The target is a YwqH-like family protein from Bacillaceae.

Target sequence: MQENQMLIASLNREKAVLQSQIQANLEKIQRLRQAKTNIAHEQGEFWSQKRLISEPDLSSAWIGKHANEFKNIRTNVEQSYMAINTQQVENILSDIEQKIAQLESINNGYSNSIASINYQISLL

Starting binder sequence: MPSLLIALAVRIASQNGEDPEEAVKLAKEFLEDSDDDPDDEDRIMAEELAEVFFDNGSPSIFSSS

Predicted complex (target, then binder):
């Protein structure tokens, strides 16, 4: 068996591993981008609902035993989300974007390695 | 709201020094408390976000800025 054929087989096997790793990272990037989109959309919906909860006067014609219960629920929601406000969401989105950039940089390195392997094969 | 709630729960667990499995469990409990029934996609997202927040490589003992 020629040693070039064994070397080419080894290089092709290494290339296949790199391609698989690139594909796995692309799938992670896709899921992370979807997560960013979902989080940003849900934050917008949350702020819309918070404005409605905070702006309507609970002393309107909707009175009775439910007025106090509704006020307590709204206070609990506001207190639960006070510390998870816009800054915490921006930090979450920033962390996700940083990971995406890291995965893209790793894939660029893998692509360069594949190009080097292809060149080595072409010389054999 | 499930993606935001998952992200908050996992990130808070990471900041408190929990391990990734506890972070996913916390996200599930947070969804149940908020009237959202978690499914397999929610678990997958929690695990993916755990990799983001736990794999950023910032040692907690050096995060003092």
């Amino acid at each position: 068996m020629q040693e070039n054929q064994m070397l080419i087989a080894s290089l092709n096997r290494e290339k296949a591993v790199l391609q698989s790793q690139i594909q796995a990272n692309l799938e992670k990037i896709q899921r992370l981008r979807q997560a960013k989109t979902n989080i940003a959309h849900e934050q917008g919906e949350f702020w819309s609902q918070k404005r409605l909860i905070s702006e309507p006067d609970l002393s309107s014609a909707w009175i009775g035993k439910h007025a106090n219960e509704f006020k307590n629920i709204r206070t609990n929601v506001e207190q639960s989300y006070m510390a998870i406000n816009t800054q915490q969401v921006e930090n979450i989105l920033s962390d996700i974007e940083q990971k995406i950039a890291q995965l893209e940089s790793i894939n660029n390195g893998y692509s360069n390695s594949i190009a080097s392997i292809n060149y080595q094969i072409s010389l054999l | 709201m499930p993606s935001l709630l998952i992200a908050l729960a996992v990130r808070i667990a990471s900041q408190n020094g929990e391990d990734p499995e506890e972070a996913v469990k916390l996200a599930k409990e947070f969804l149940e408390d908020s009237d959202d029934d978690p499914d397999d996609e929610d678990r997958i997202m929690a695990e993916e976000l755990a990799e983001v927040f736990f794999d950023n490589g910032s040692p907690s003992i050096f995060s003092s800025s």

All structures and binding outcomes here come from prediction, not measurement.

With V52M, binding is expected to fall far below that of the template, the best design so far. The binder's V52, in helix 3, rests against target D95, I96 and K99, whereas the mutant cannot be placed reliably. A long methionine may not fit where a compact valine does.

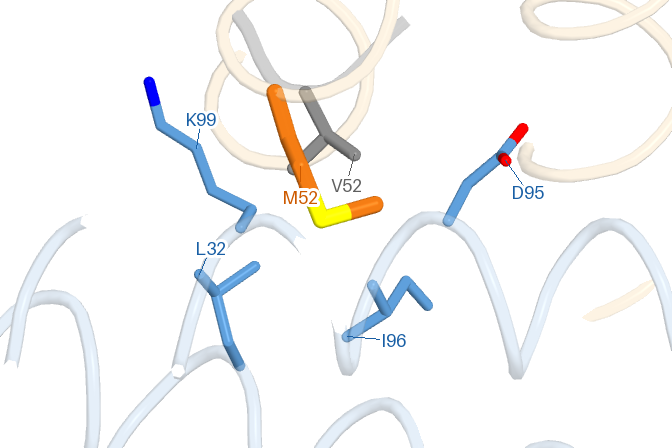
V52M laid onto the earlier design's pose, with the old side chain gray, the new one orange, and target L32, D95, I96 and K99 blue. Dashes in these pictures mark polar contacts in a single prediction; only those that persist from model to model count as bonds in the text.

In the E48D mutant, the predicted interaction is strengthened. This helix 3 residue keeps its salt bridge to target R31 but stops leaning on target K28, against which binder E51 now settles. The shorter acid may let the helix seat better, although binder A7 loses target I39 and binder R11 loses its salt bridge to target D95. E48D joins the template.

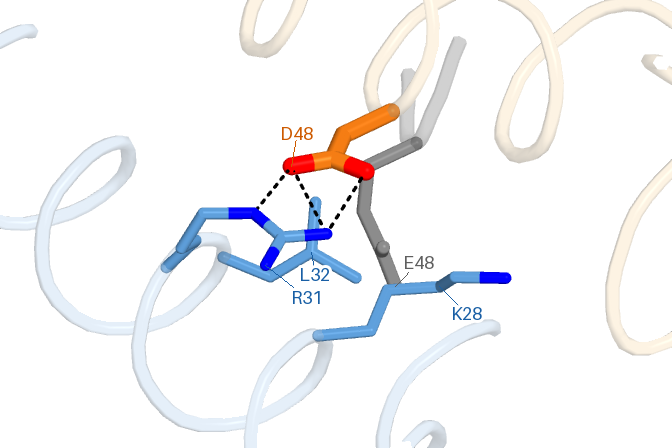
E48D near target K28, R31 and L32, with the old binder laid onto the new pose.

For V52Y, the computed verdict is strongly detrimental. The template's valine nestles among target L32, D95, I96 and K99, and tyrosine leaves no dependable binding pose. As with methionine, the likely problem is too much bulk.

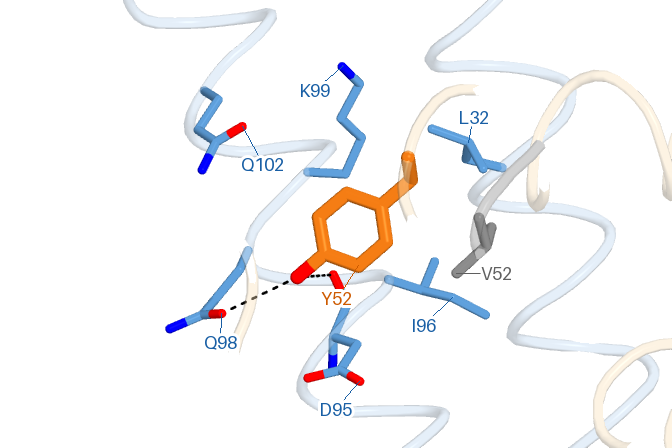
V52Y near target L32, D95, I96 and K99.

The M1F/E22K/F30Y mutant is predicted to bind less strongly than the template. At the binder's N-terminus, phenylalanine keeps methionine's contact with target F46 and adds E42, E45 and Y81. In binder helix 2, Y30 keeps target V77 but loses R74, while position 22 stays off the interface. A broader contact is no guarantee of improvement, and the cost cannot be assigned to one edit.

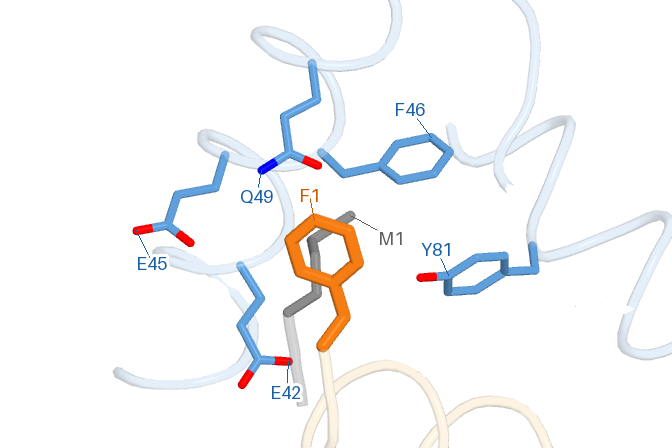
M1F near target E42, E45, F46 and Y81.

With M1L/A7Y/G57N, binding is expected to drop sharply. Binder L1 trades target F46 for Y81 and a backbone hydrogen bond to E42, and loop position 57 loses its faint contact with target Q102. In helix 1, Y7 touches target I92 as alanine did, but binder R11 and F53 both lose that residue. The large ring may crowd them out, though this mutant does not isolate it.

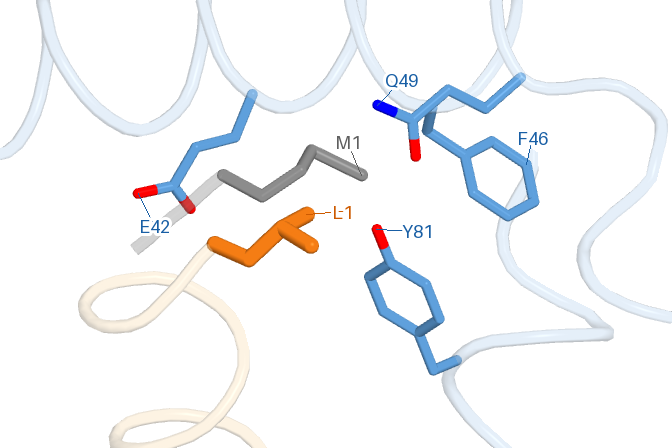
M1L near target E42, F46 and Y81.

In the M1S/E18W/N56V mutant, the modelled interaction is weakened. Binder S1 touches target E42 instead of F46. In the binder's loops, W18 spreads over target E69, F70 and I73, where glutamate only grazed I73, and position 56 newly reaches D95, Q98 and K99. Losing the nonpolar N-terminal side chain may outweigh these additions, but the edits cannot be separated.

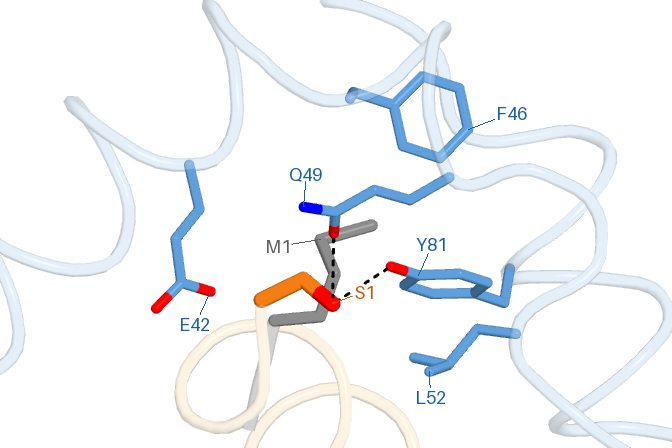
M1S near target E42, F46 and Y81.

For I12T, the computed verdict is inconsequential, and the template is kept. Binder I12, in helix 1, lies against target N76 and V77, while the smaller, polar threonine makes no lasting contact. That packing appears to contribute little.

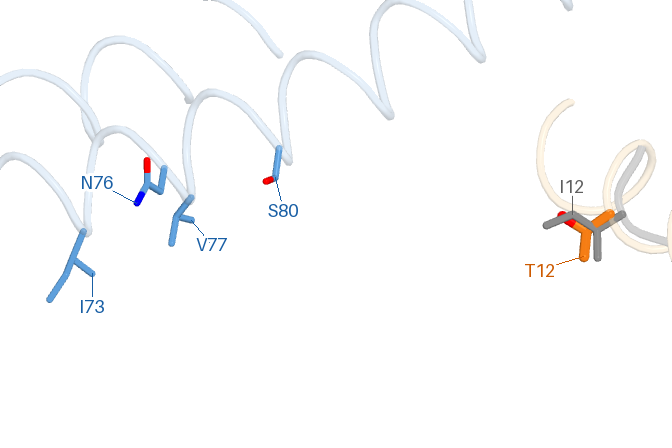
I12T near target N76, V77 and S80.

The P2I/L26S/D48G mutant is predicted to bind far less strongly than the template. Binder P2 only brushes target E42, but L26 in helix 2 covers target I73, and D48 pairs with target R31. The mutant has no reliable pose. Removing a hydrophobic contact and a salt bridge, while putting flexible glycine in a helix, could plausibly combine to undo the fit.

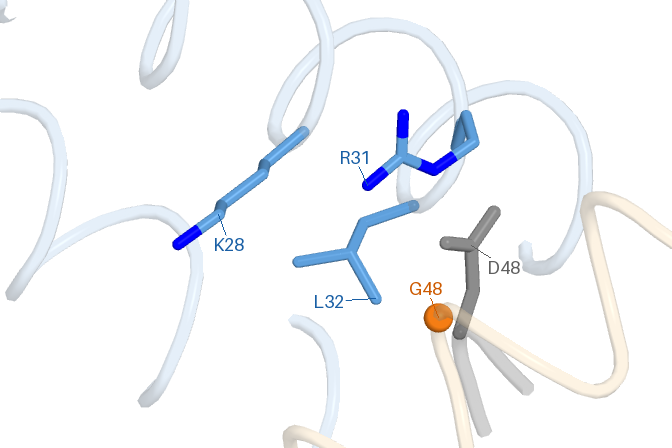
D48G near target K28, R31 and L32.

With E51A, binding is expected to decrease. Binder E51, in helix 3, lies along target K28 and forms a salt bridge with it, whereas alanine merely grazes target K99. The lost charge pair is a likely cause.

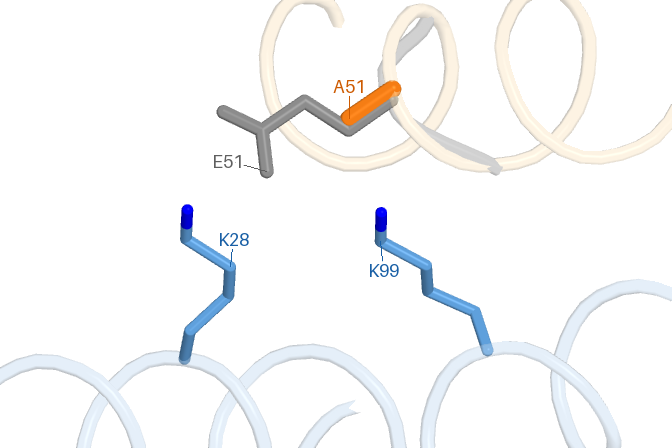
E51A near target K28 and K99.

In the L4Y mutant, the predicted interaction is weakened. This helix 1 position keeps its backbone hydrogen bond to target E42, but the side chain leaves target I84 for E42 and F46. The binder shifts, and its I12 loses target V77, suggesting that the ring is too large for leucine's place.

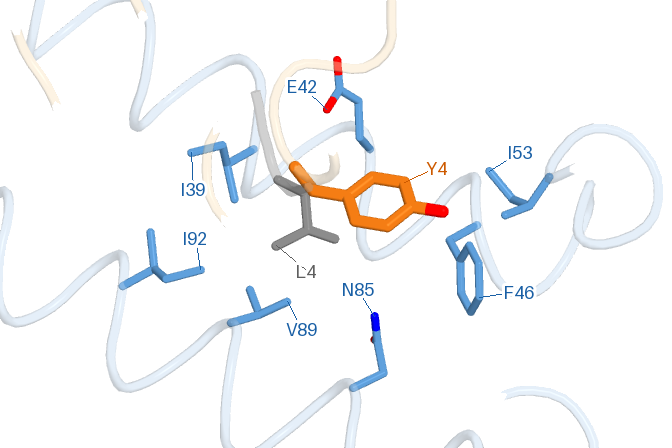
L4Y near target I39, E42 and F46.

For L4T/F30D/E51D, the computed verdict is neutral, so the template stands. Binder T4 gives up target I84 but adds a side-chain hydrogen bond to E42 alongside the backbone one. Binder D30 loses target R74 and V77 and only skims W62, while D51 retains the salt bridge to target K28. Gains and losses may cancel, but the result fits the idea that charge matters at position 51.

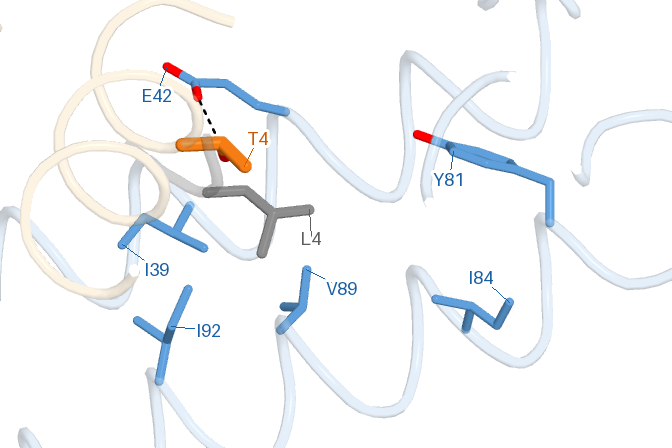
L4T near target E42, Y81 and I84.

The L5A mutant is predicted to bind less strongly than the template. Binder L5, in helix 1, has only a glancing contact with target V77, alanine has no steady one, and the pose moves. So small a contact hardly explains the result; leucine may help support the helix.

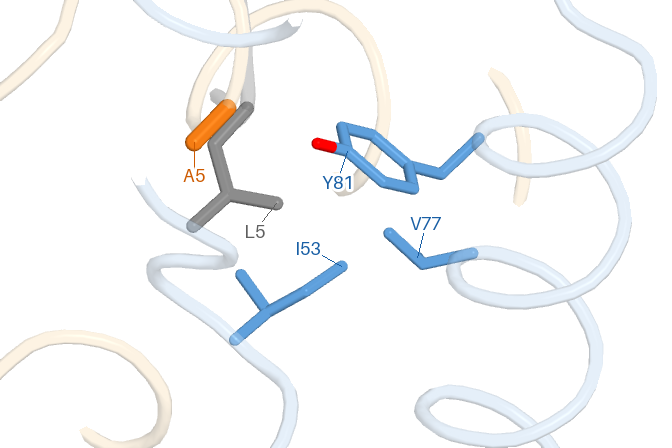
L5A near target I53, V77 and Y81.

With I12R/E18K/E32M, binding is expected to stay level, and none of the edits is kept. Binder R12 loses target N76 and V77, K18 loses a light touch on target I73, and position 32 in helix 2 remains out of contact. The pose shifts and binder L8 leaves target I84. Again, isoleucine at position 12 seems dispensable.

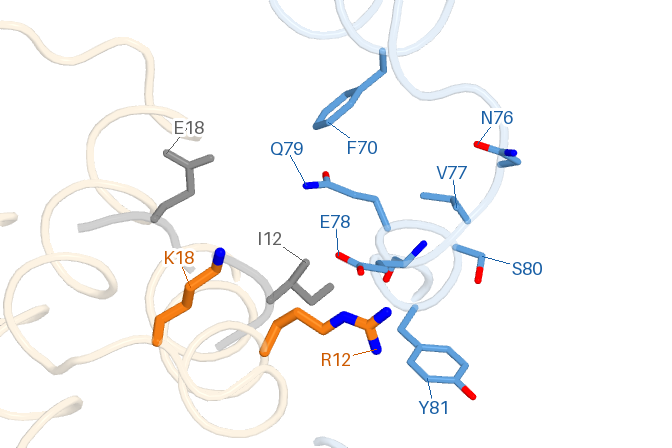
I12R and E18K near target F70, N76, V77 and S80.

In the M1I/N16D/E51W mutant, the modelled interaction is weakened. Binder I1 loses target F46, and D16 in helix 1 leaves target I73 for a salt bridge to K65 and a hydrogen bond to H66. Binder W51 lies across target K28, K99 and L103 but cannot form a salt bridge. That lost charge could contribute, though the other edits and a shifted pose blur the cause.

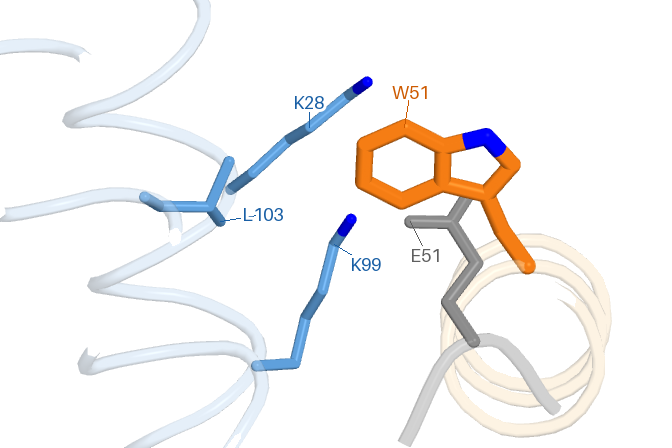
E51W near target K28, K99 and L103.

For E51Q, the computed verdict is detrimental. Glutamine is nearly the same shape as glutamate, but offers target K28 a hydrogen bond in place of a salt bridge. Even binder R11 regaining its salt bridge to target D95 does not compensate. This is the clearest sign that position 51 needs a negative charge.

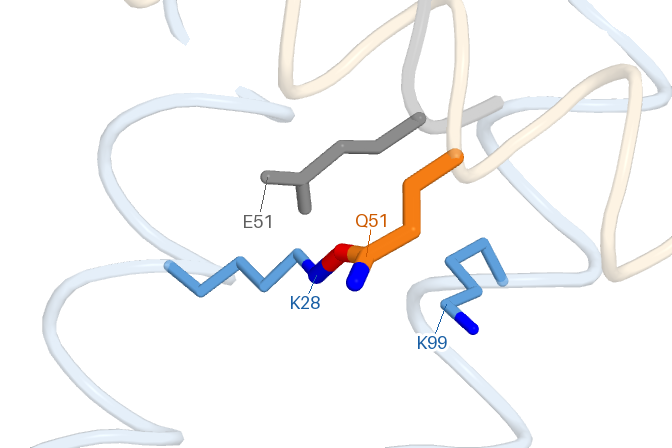
E51Q near target K28 and K99.

The E18K/E29A/E32L mutant is predicted to bind less strongly than the template. Binder K18 loses its faint contact with target I73. In helix 2, A29 swaps a graze of target H66 for contact with F70, and position 32 still touches nothing steadily. Binder E51 also stops lying along target K28. These small changes do not clearly explain the decline.

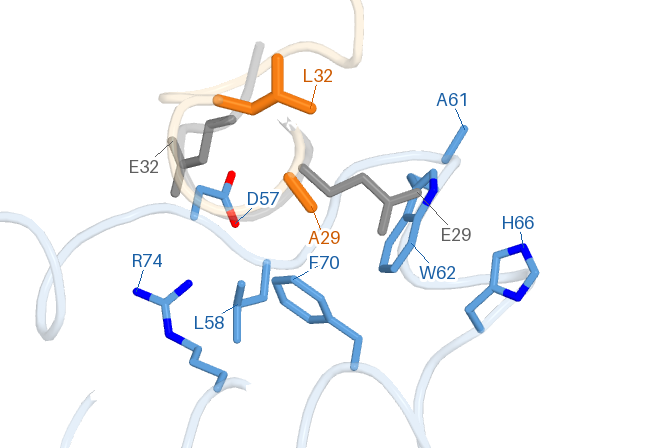
E29A and E32L near target W62, H66 and F70.

With M1P, binding is expected to decrease. Proline at the binder's N-terminus meets target E42 and Y81 instead of F46. Methionine's length and flexibility may suit this patch better than a ring, whether small or aromatic, or a shorter chain.

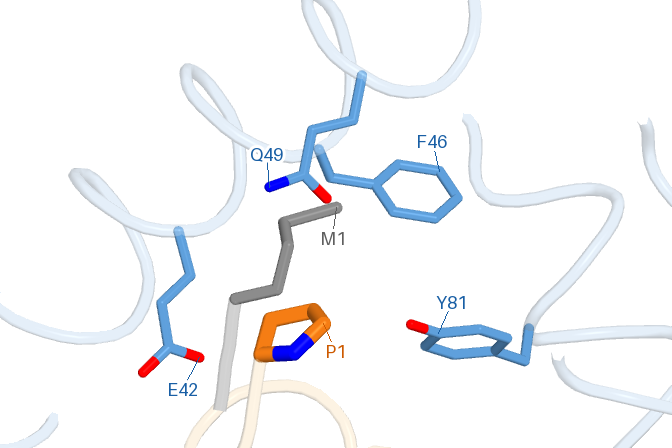
M1P near target E42, F46 and Y81.

In the D35G/N56K/S58Y mutant, the predicted interaction is strengthened. None of these three loop residues holds a steady target contact afterward, and only S58 grazed the target before, at K99. Binder A7 also loses target I92. The contacts do not explain the gain, which may reflect loop shape or overall charge, and no single edit can take the credit. All three join the template.

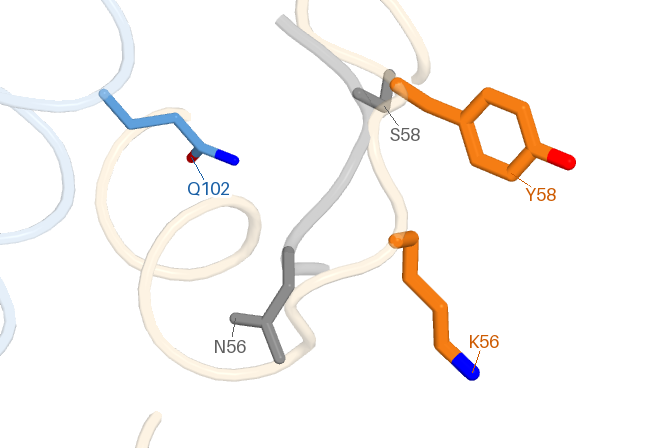
S58Y and N56K near target Q102.

The best design overall is D35G/E48D/N56K/S58Y, predicted to bind far better than the starting binder, with a confidently modelled interface.

Final binder sequence: MPSLLIALAVRIASQNGEDPEEAVKLAKEFLEDSGDDPDDEDRIMAEDLAEVFFDKGYPSIFSSS

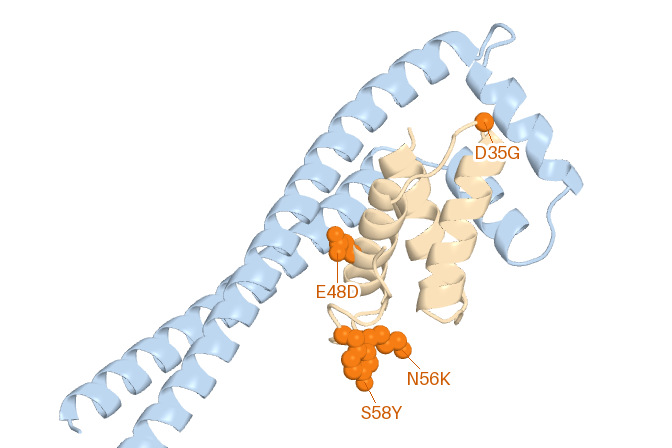
The final complex, with the target pale blue, the binder pale orange, and side chains that differ from the start as orange spheres.

For this target, the predictions favor a binder whose helix 3 combines acidic side chains with a snug nonpolar fit. Position 48 does better with aspartate than glutamate opposite target R31. Position 51 needs an acid, and in the final model its glutamate pairs with both target K28 and K99. Position 52 suits a compact valine among target L32, D95, I96 and K99, with binder L49 and F53 extending the nonpolar face over target I96 and I92.

At the N-terminus, the predictions favor methionine at position 1 against target F46 and Y81, and leucine at position 5, which also meets Y81 in the final model. Binder S3 and the backbone of L4 hydrogen-bond to target E42. Binder L26 and F30 cover target I73 and V77, though neither is tested alone, and position 12 tolerates polar replacements.

The changes to avoid are a larger side chain at position 52, a neutral one at 51, tyrosine at 4, alanine at 5 and proline at 1. Bulky additions that simply touch more of the target bring no predicted gain in the combinations tried.